The binder covered a surface made mostly of loops, with a few helical residues, on photosystem II extrinsic protein V from Gracilaria tenuistipitata var. liui. Hydrophobic side chains lay there among threonines, amides and charged groups.

Target sequence: MELDEATRTVTLEESGKTITLTPEQVKRGKRLFNNSCAQCHNGGITKTNPNIGLDPESLSGATPVRDNIRNLIEYIKDPTSYDGATSIAELHPSIKSAEIFPKMRNLTDEDLFAIAGHILIQPKIAAEKWGGGKIYY

Starting design, a helical minibinder of 63 residues: PPSEEEKQEAREVIEAARHAPKKEALKIMAKYHRFLQENASPEMVILFLSLAFQLIEEMKRNQ

The predicted pose of the binder on its target:
């Protein structure tokens, strides 16, 4: 299904500047996300930490914020704890740790752009369903 | 599904990490994670990572 241009337009950087993914980049991002990320993040949740998903609230509450393309790409390259203080690359799939995470090998900057786009597009089409499976006791 | 033996071993690794300095704790968890990736089911890997990330969040509160 091809998404309209407004839906494919996402935040590029903290300044609020936007960028529009092409339909091809949208397809690429979905495929790569399912291959490299969905084991833990299917539906925008985080199986290994259900309180911090890929929903807009969780992305915006991180330090540094993760709710834009550039910062998501930096996270995927070298992920940190939610407060930004600790590298978790030894435990989270990333470019830095691709030696121990085969699904992260050979991803290009164009691939990371597409993955980040997928993450930011999903709340626009799935709304609360993207990441909305948080579990509170 | 992860066996009771696998779950108990993972908890022991987490307890060792909990009682270690932060740098050493990360090494302990990373080493065991690498072992699980080579020798265990994806479900067991996810279970261990859930415990590991929970510990990392606890450690930031205590630093």
């Amino acid at each position: 299904m091809e998404l309209d241009e407004a839906t494919r337009t996402v935040t590029l950087e903290e300044s609020g500047k936007t960028i529009t993914l092409t339909p091809e980049q949208v397809k690429r991002g979905k495929r790569l996300f399912n291959n490299s990320c969905a084991q833990c993040h299917n539906g925008g949740i985080t199986k290994t930490n259900p309180n911090i998903g890929l929903d807009p609230e969780s992305l915006s509450g991180a330090t540094p914020v993760r709710d834009n393309i550039r910062n998501l790409i930096e996270y995927i390259k070298d992920p940190t704890s939610y407060d930004g203080a600790t590298s978790i690359a030894e435990l989270h799939p990333s470019i830095k740790s691709a030696e121990i995470f085969p699904k992260m090998r050979n991803l290009t900057d164009e691939d990371l752009f597409a993955i980040a786009g997928h993450i930011l597009i999903q709340p626009k089409i799935a709304a609360e369903k993207w990441g909305g499976g948080k579990i509170y006791y | 599904p992860p066996s009771e033996e696998e779950k108990q071993e993972a908890r022991e690794v987490i307890e060792a990490a909990r009682h270690a300095p932060k740098k050493e704790a990360l090494k302990i968890m990373a080493k065991y994670h690498r072992f699980l990736q080579e020798n265990a089911s994806p479900e067991m890997v996810i279970l261990f990572l859930s415990l590991a990330f929970q510990l990392i969040e606890e450690m930031k509160r205590n630093q």

Binder helix 2 met target Thr86, Glu90, Leu91 and the stretch from Glu99 to Phe101, while helix 3 lay against target Gln39, Thr48, Asp83, Ile88 and Leu91. Each candidate was made from, and compared with, the working design, the best obtained up to that point. All structures and binding effects were computed and await experimental testing.

Changing Lys22 to Ser was predicted to leave recognition of the target about the same. This helix 2 position lost its hydrogen bond to target Thr86, and binder Gln37 left target Phe101. Binder Lys60 formed a bond to Thr86 instead, perhaps in compensation. The substitution was not kept.

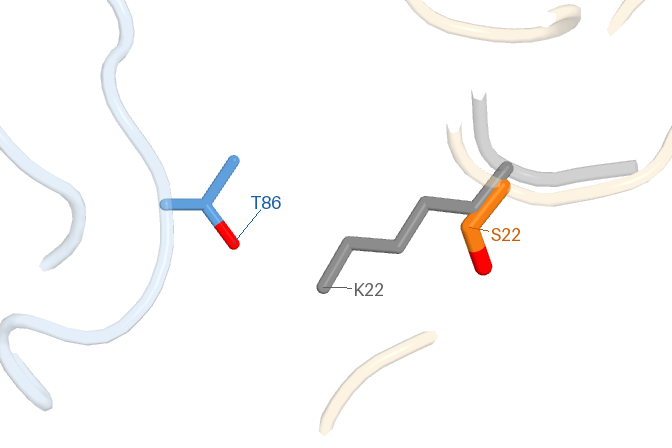
Lys22 to Ser, with the old side chain in gray, the new one in orange and target Thr86 in blue. Throughout, dashed lines are the polar contacts of just the one model drawn; some don't hold up in repeat predictions, and the text doesn't count them.

What Ile46 to Tyr did was reduce predicted binding. The isoleucine, on helix 3, had rested against target Gln39. With tyrosine the binder could not be placed reliably, possibly because the ring needed more room.

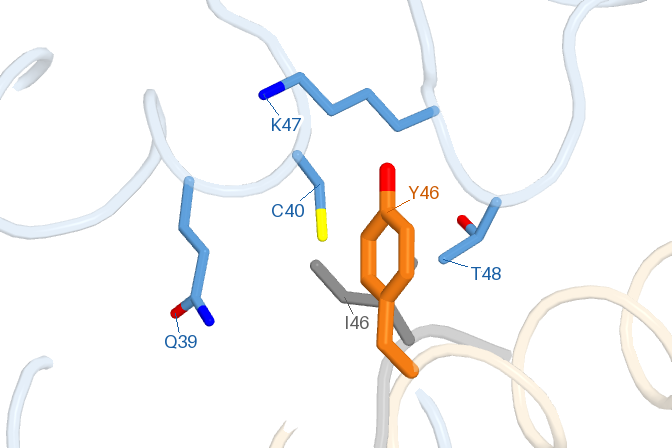
Ile46 to Tyr, with target Gln39, Cys40, Lys47 and Thr48.

Leu49 to Phe was expected to make a far looser binder than the working design. Leucine had reached from helix 3 to target Thr48 and Leu91, whereas phenylalanine gave no dependable complex. Hydrophobic character alone was apparently insufficient here.

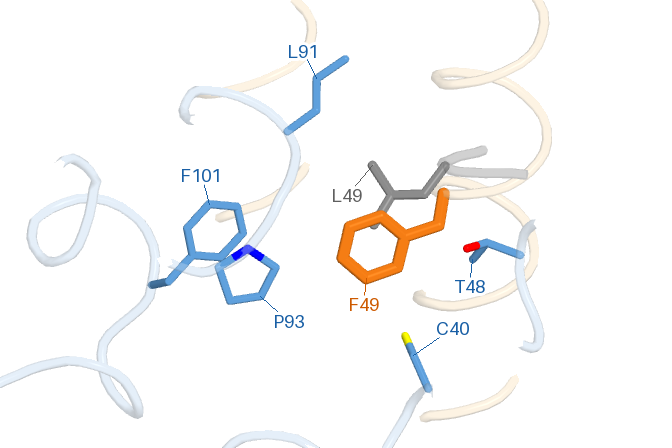
Leu49 to Phe among target Cys40, Thr48, Leu91, Pro93 and Phe101.

Modelling suggested that Phe53 to Val greatly hindered recognition. The ring, also on helix 3, had spanned target Thr48, Ile88 and Leu91. Valine was probably too short to bridge them, although its placement remained uncertain.

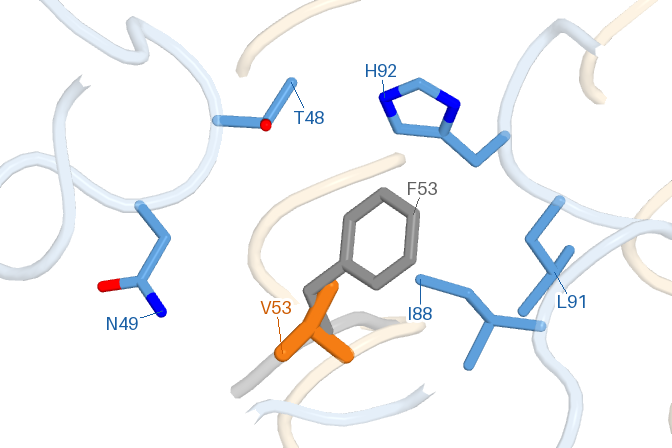
Phe53 to Val, with target Thr48, Asn49, Ile88, Leu91 and His92.

The computed outcome of Leu49 to Asn was a large loss of engagement. No trustworthy arrangement emerged. Asparagine is close to leucine in size, but its polar amide presumably made a poor partner for target Leu91 and the methyl group of Thr48.

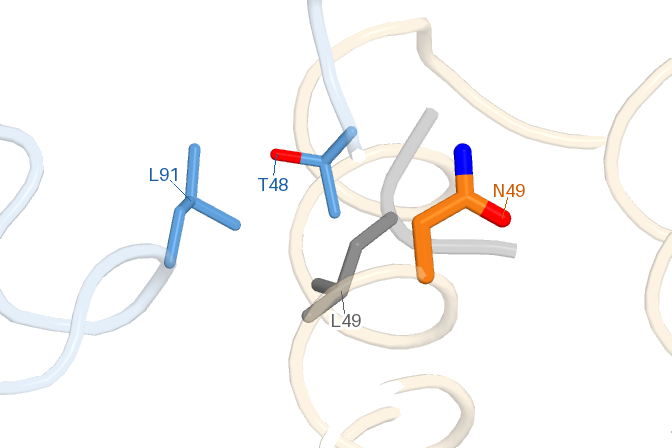
Leu49 to Asn beside target Thr48 and Leu91.

With Phe53 changed to Asn, recognition was predicted to deteriorate sharply. The binding geometry was again unresolved. Like valine, asparagine lacked the broad face that had covered target Ile88 and Leu91, and burying an amide there may have added to the cost.

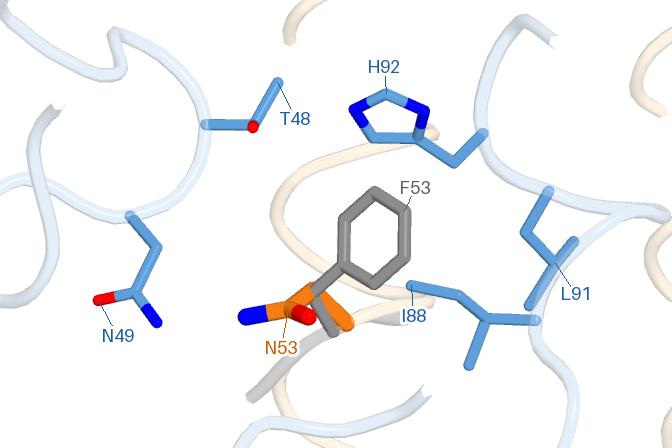
Phe53 to Asn among target Thr48, Asn49, Ile88, Leu91 and His92.

The joint effect of Leu26 to Ile, Arg34 to Lys and Phe53 to Tyr was to reduce modelled binding. On helix 2, Leu26 had grazed target Thr86, and Arg34 had formed a salt bridge with target Glu99 while touching Ile100. Tyrosine added a hydroxyl to the ring that had faced target Thr48, Ile88 and Leu91. Each change was conservative, but the resulting complex was uncertain and none could be blamed individually.

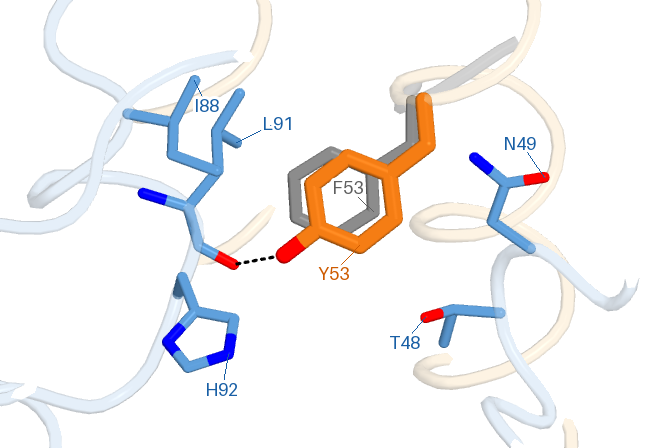
Phe53 to Tyr, with target Thr48, Asn49, Ile88, Leu91 and His92.

Leu49 to Trp gave what was predicted to be a much looser binder. No credible fit replaced leucine's contacts with target Thr48 and Leu91. Taken with phenylalanine and asparagine, this suggested that the site needed a side chain both nonpolar and moderate in size.

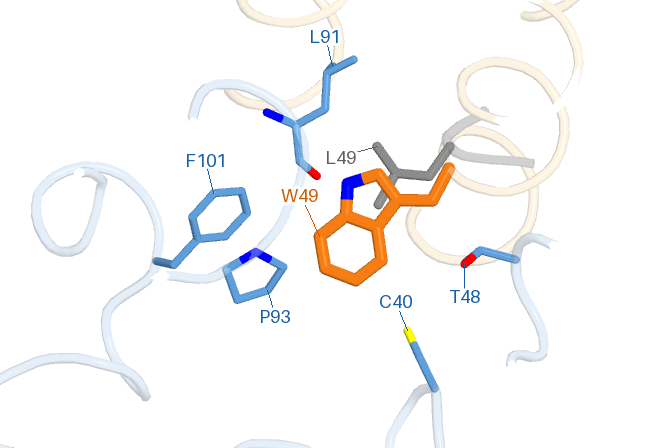
Leu49 to Trp among target Cys40, Thr48, Leu91, Pro93 and Phe101.

The calculations indicated that Gln37 to Leu greatly enhanced recognition. On helix 2, glutamine had leaned on target Phe101, and leucine settled against neighbouring Ile100 instead. A hydrocarbon side chain probably suited this hydrophobic pair better than an amide. This candidate became the working design.

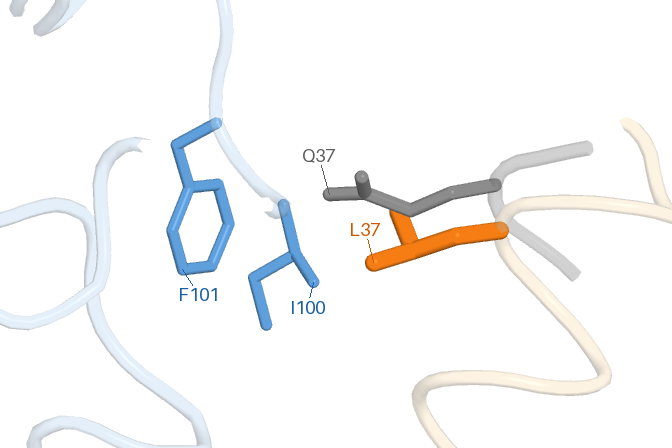
Gln37 to Leu beside target Ile100 and Phe101.

For Ala30 to Ile, the predicted result was a severe loss of engagement. The alanine methyl on helix 2 had sat against target Glu90. The variant had no reliable placement, consistent with a gap too narrow for a branched side chain.

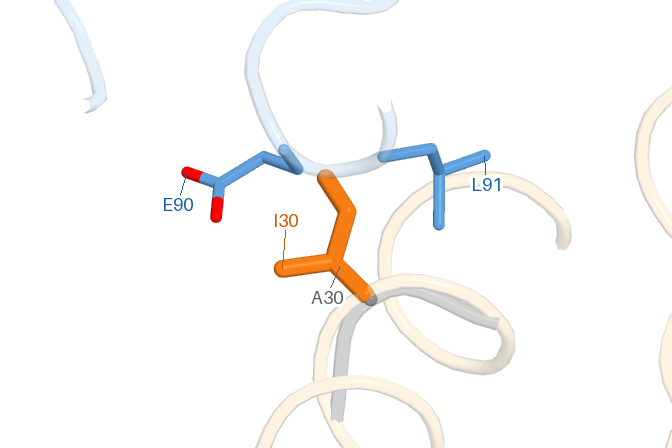
Ala30 to Ile, superimposed on the earlier design's pose, with target Glu90 and Leu91.

On changing Lys60 to Ala, recognition was expected to improve greatly. In the working design this helix 3 lysine only brushed target Asp83, and alanine did likewise, so the contacts did not explain the gain. Ala60 was carried forward with Leu37.

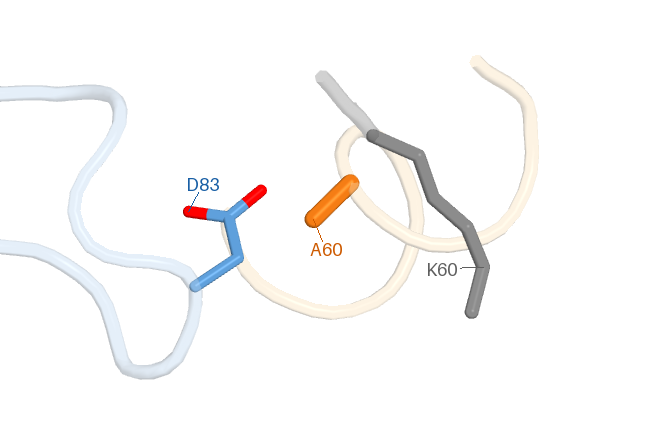
Lys60 to Ala near target Asp83.

What Ala52 to Phe did was weaken computed binding. Alanine, on helix 3, had scarcely reached target Leu91. The new ring contacted both Ile88 and Leu91, but binder Phe53 lost its hold on Leu91, suggesting that the adjacent rings competed for one surface.

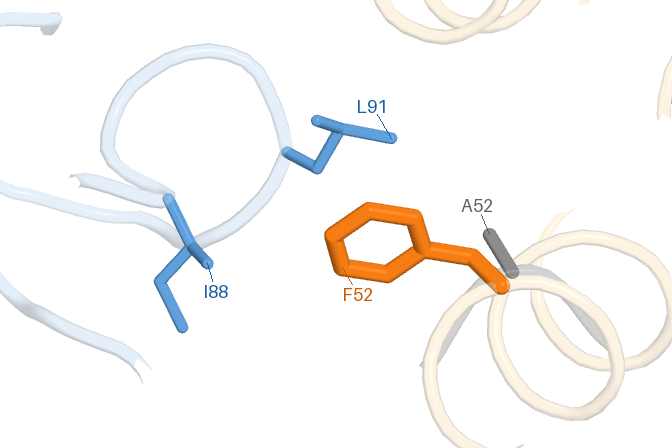
Ala52 to Phe beside target Ile88 and Leu91.

Together, Lys23 to Glu, Glu38 to Lys and Leu47 to Phe were predicted to make a tighter binder. Positions 23 and 38 on helix 2 and position 47 on helix 3 had no persistent target contact before or after. The benefit may have been indirect and could not be assigned to any one substitution. All three entered the working design.

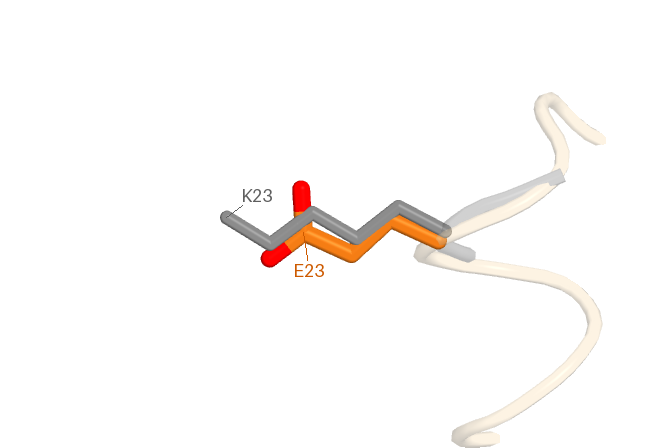
Lys23 to Glu, with no target residue near enough to be drawn.

Modelling suggested that Glu57 to Val strongly hindered recognition. The helix 3 glutamate had lightly touched target Asn49, Ile52 and Tyr82, of which valine reached only Asn49. Binder Lys22 also lost its packing against target Thr86, as did binder Ile46 against target Lys47, hinting that this peripheral position influenced how the whole binder sat.

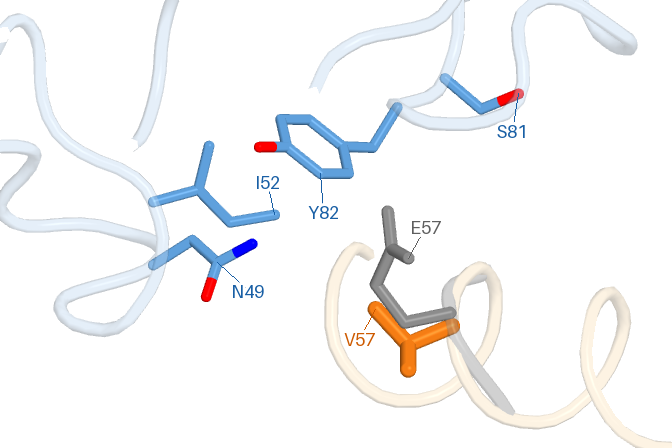
Glu57 to Val, with target Asn49, Ile52, Ser81 and Tyr82.

The computed outcome of Arg34 to Met, Ile46 to Ser and Ser50 to Thr was a large loss of engagement. Methionine still touched target Ile100 but gave up arginine's salt bridges, by then made to both Glu90 and Glu99. Binder Leu37 lost Ile100 as well. Ile46 had come to lie against target Cys40 and Lys47, whereas serine merely skimmed Thr48. Binder position 50 kept its contact with target Thr48. Lost charge pairing and lost packing were both plausible causes.

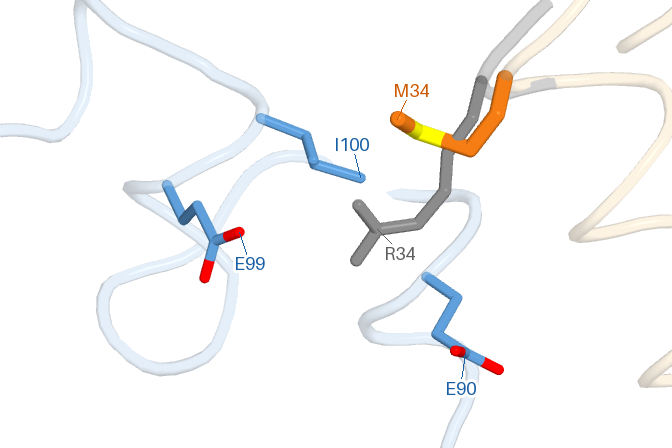
Arg34 to Met, with target Glu90, Glu99 and Ile100.

With Leu49 to Tyr, Ser50 to Gln and Ala52 to Leu combined, recognition was predicted to deteriorate greatly. Binder positions 49 and 50 stayed on target Thr48, but Tyr49 lacked the contact with target Leu91, against which binder Leu52 now packed. Along helix 3, Ile46 left target Cys40 and Lys47, Phe53 exchanged target Thr48 for His92, and Ile56 and Ala60 settled on target Ile88 and Asp83, respectively. The new contacts apparently did not make up for those lost.

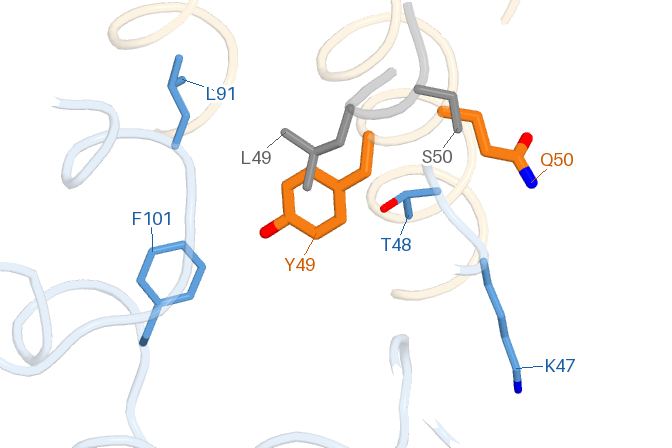
Leu49 to Tyr and Ser50 to Gln, with target Lys47, Thr48, Leu91 and Phe101.

The effect of Arg34 to Ile was to reduce predicted binding. Isoleucine kept neither the salt bridges to target Glu90 and Glu99 nor the contact with Ile100, and binder Ile46 left target Lys47. Binder Phe53, Ile56 and Glu57 gained target His92, Ile88 and Ile52, respectively, but this seemed not to replace a long, positive side chain at the acidic patch.

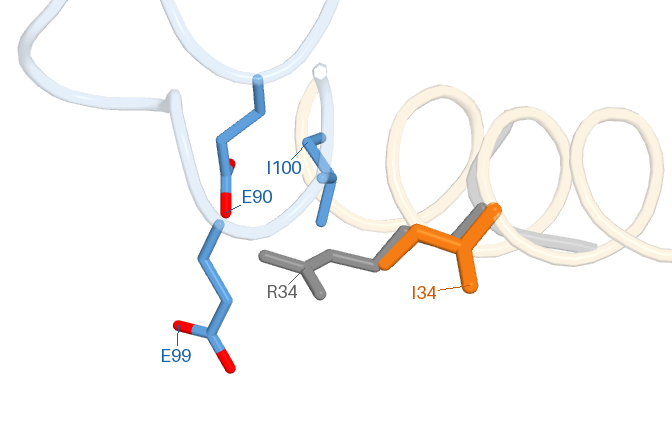
Arg34 to Ile, with target Glu90, Glu99 and Ile100.

Arg11 to Asn was expected to make the binder neither appreciably tighter nor looser. Neither side chain at this helix 1 position made lasting contact with the target, and arginine was retained.

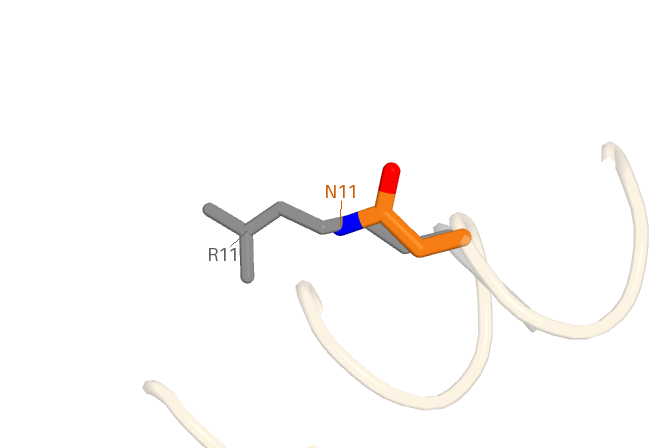
Arg11 to Asn, with no target residue close enough to be shown.

The best design overall carried Gln37 to Leu, Lys60 to Ala, Lys23 to Glu, Glu38 to Lys and Leu47 to Phe. Its interface was modelled with confidence, and it was predicted to bind far better than the starting design.

Final sequence: PPSEEEKQEAREVIEAARHAPKEEALKIMAKYHRFLLKNASPEMVIFFLSLAFQLIEEMARNQ

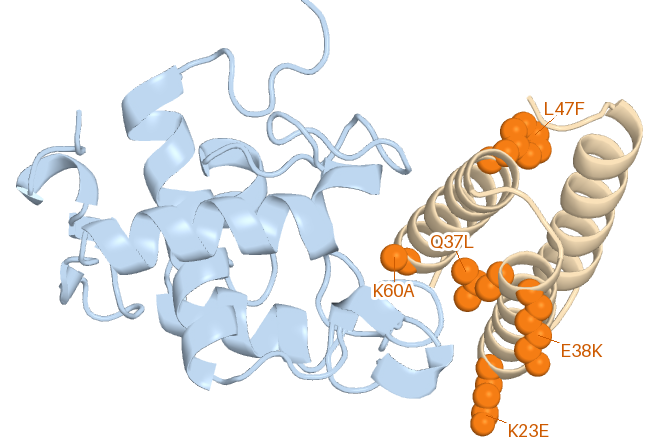
The final complex, with the target in pale blue, the binder in pale orange and side chains that differ from the start as orange spheres.

The predictions favored a binder that covered target Thr48, Ile88 and Leu91 with a medium aliphatic side chain, Leu49, and an aromatic ring, Phe53, flanked by Ile46 against target Cys40 and Lys47. On helix 2 they favored a small Ala30 against target Glu90, a long, positive Arg34 paired with target Glu90 and Glu99, and a nonpolar Leu37 on target Ile100. Binder His33, never varied, bonded to the backbone of target Glu90 and touched Leu91 and Phe101. At the binder's margins, alanine was preferred to lysine at position 60 and glutamate to valine at 57, while Lys22 appeared replaceable. The predictions argued against aromatic or polar replacements at position 49, smaller residues at 53, added bulk at 30, 46 or 52, and removal of the charge at 34.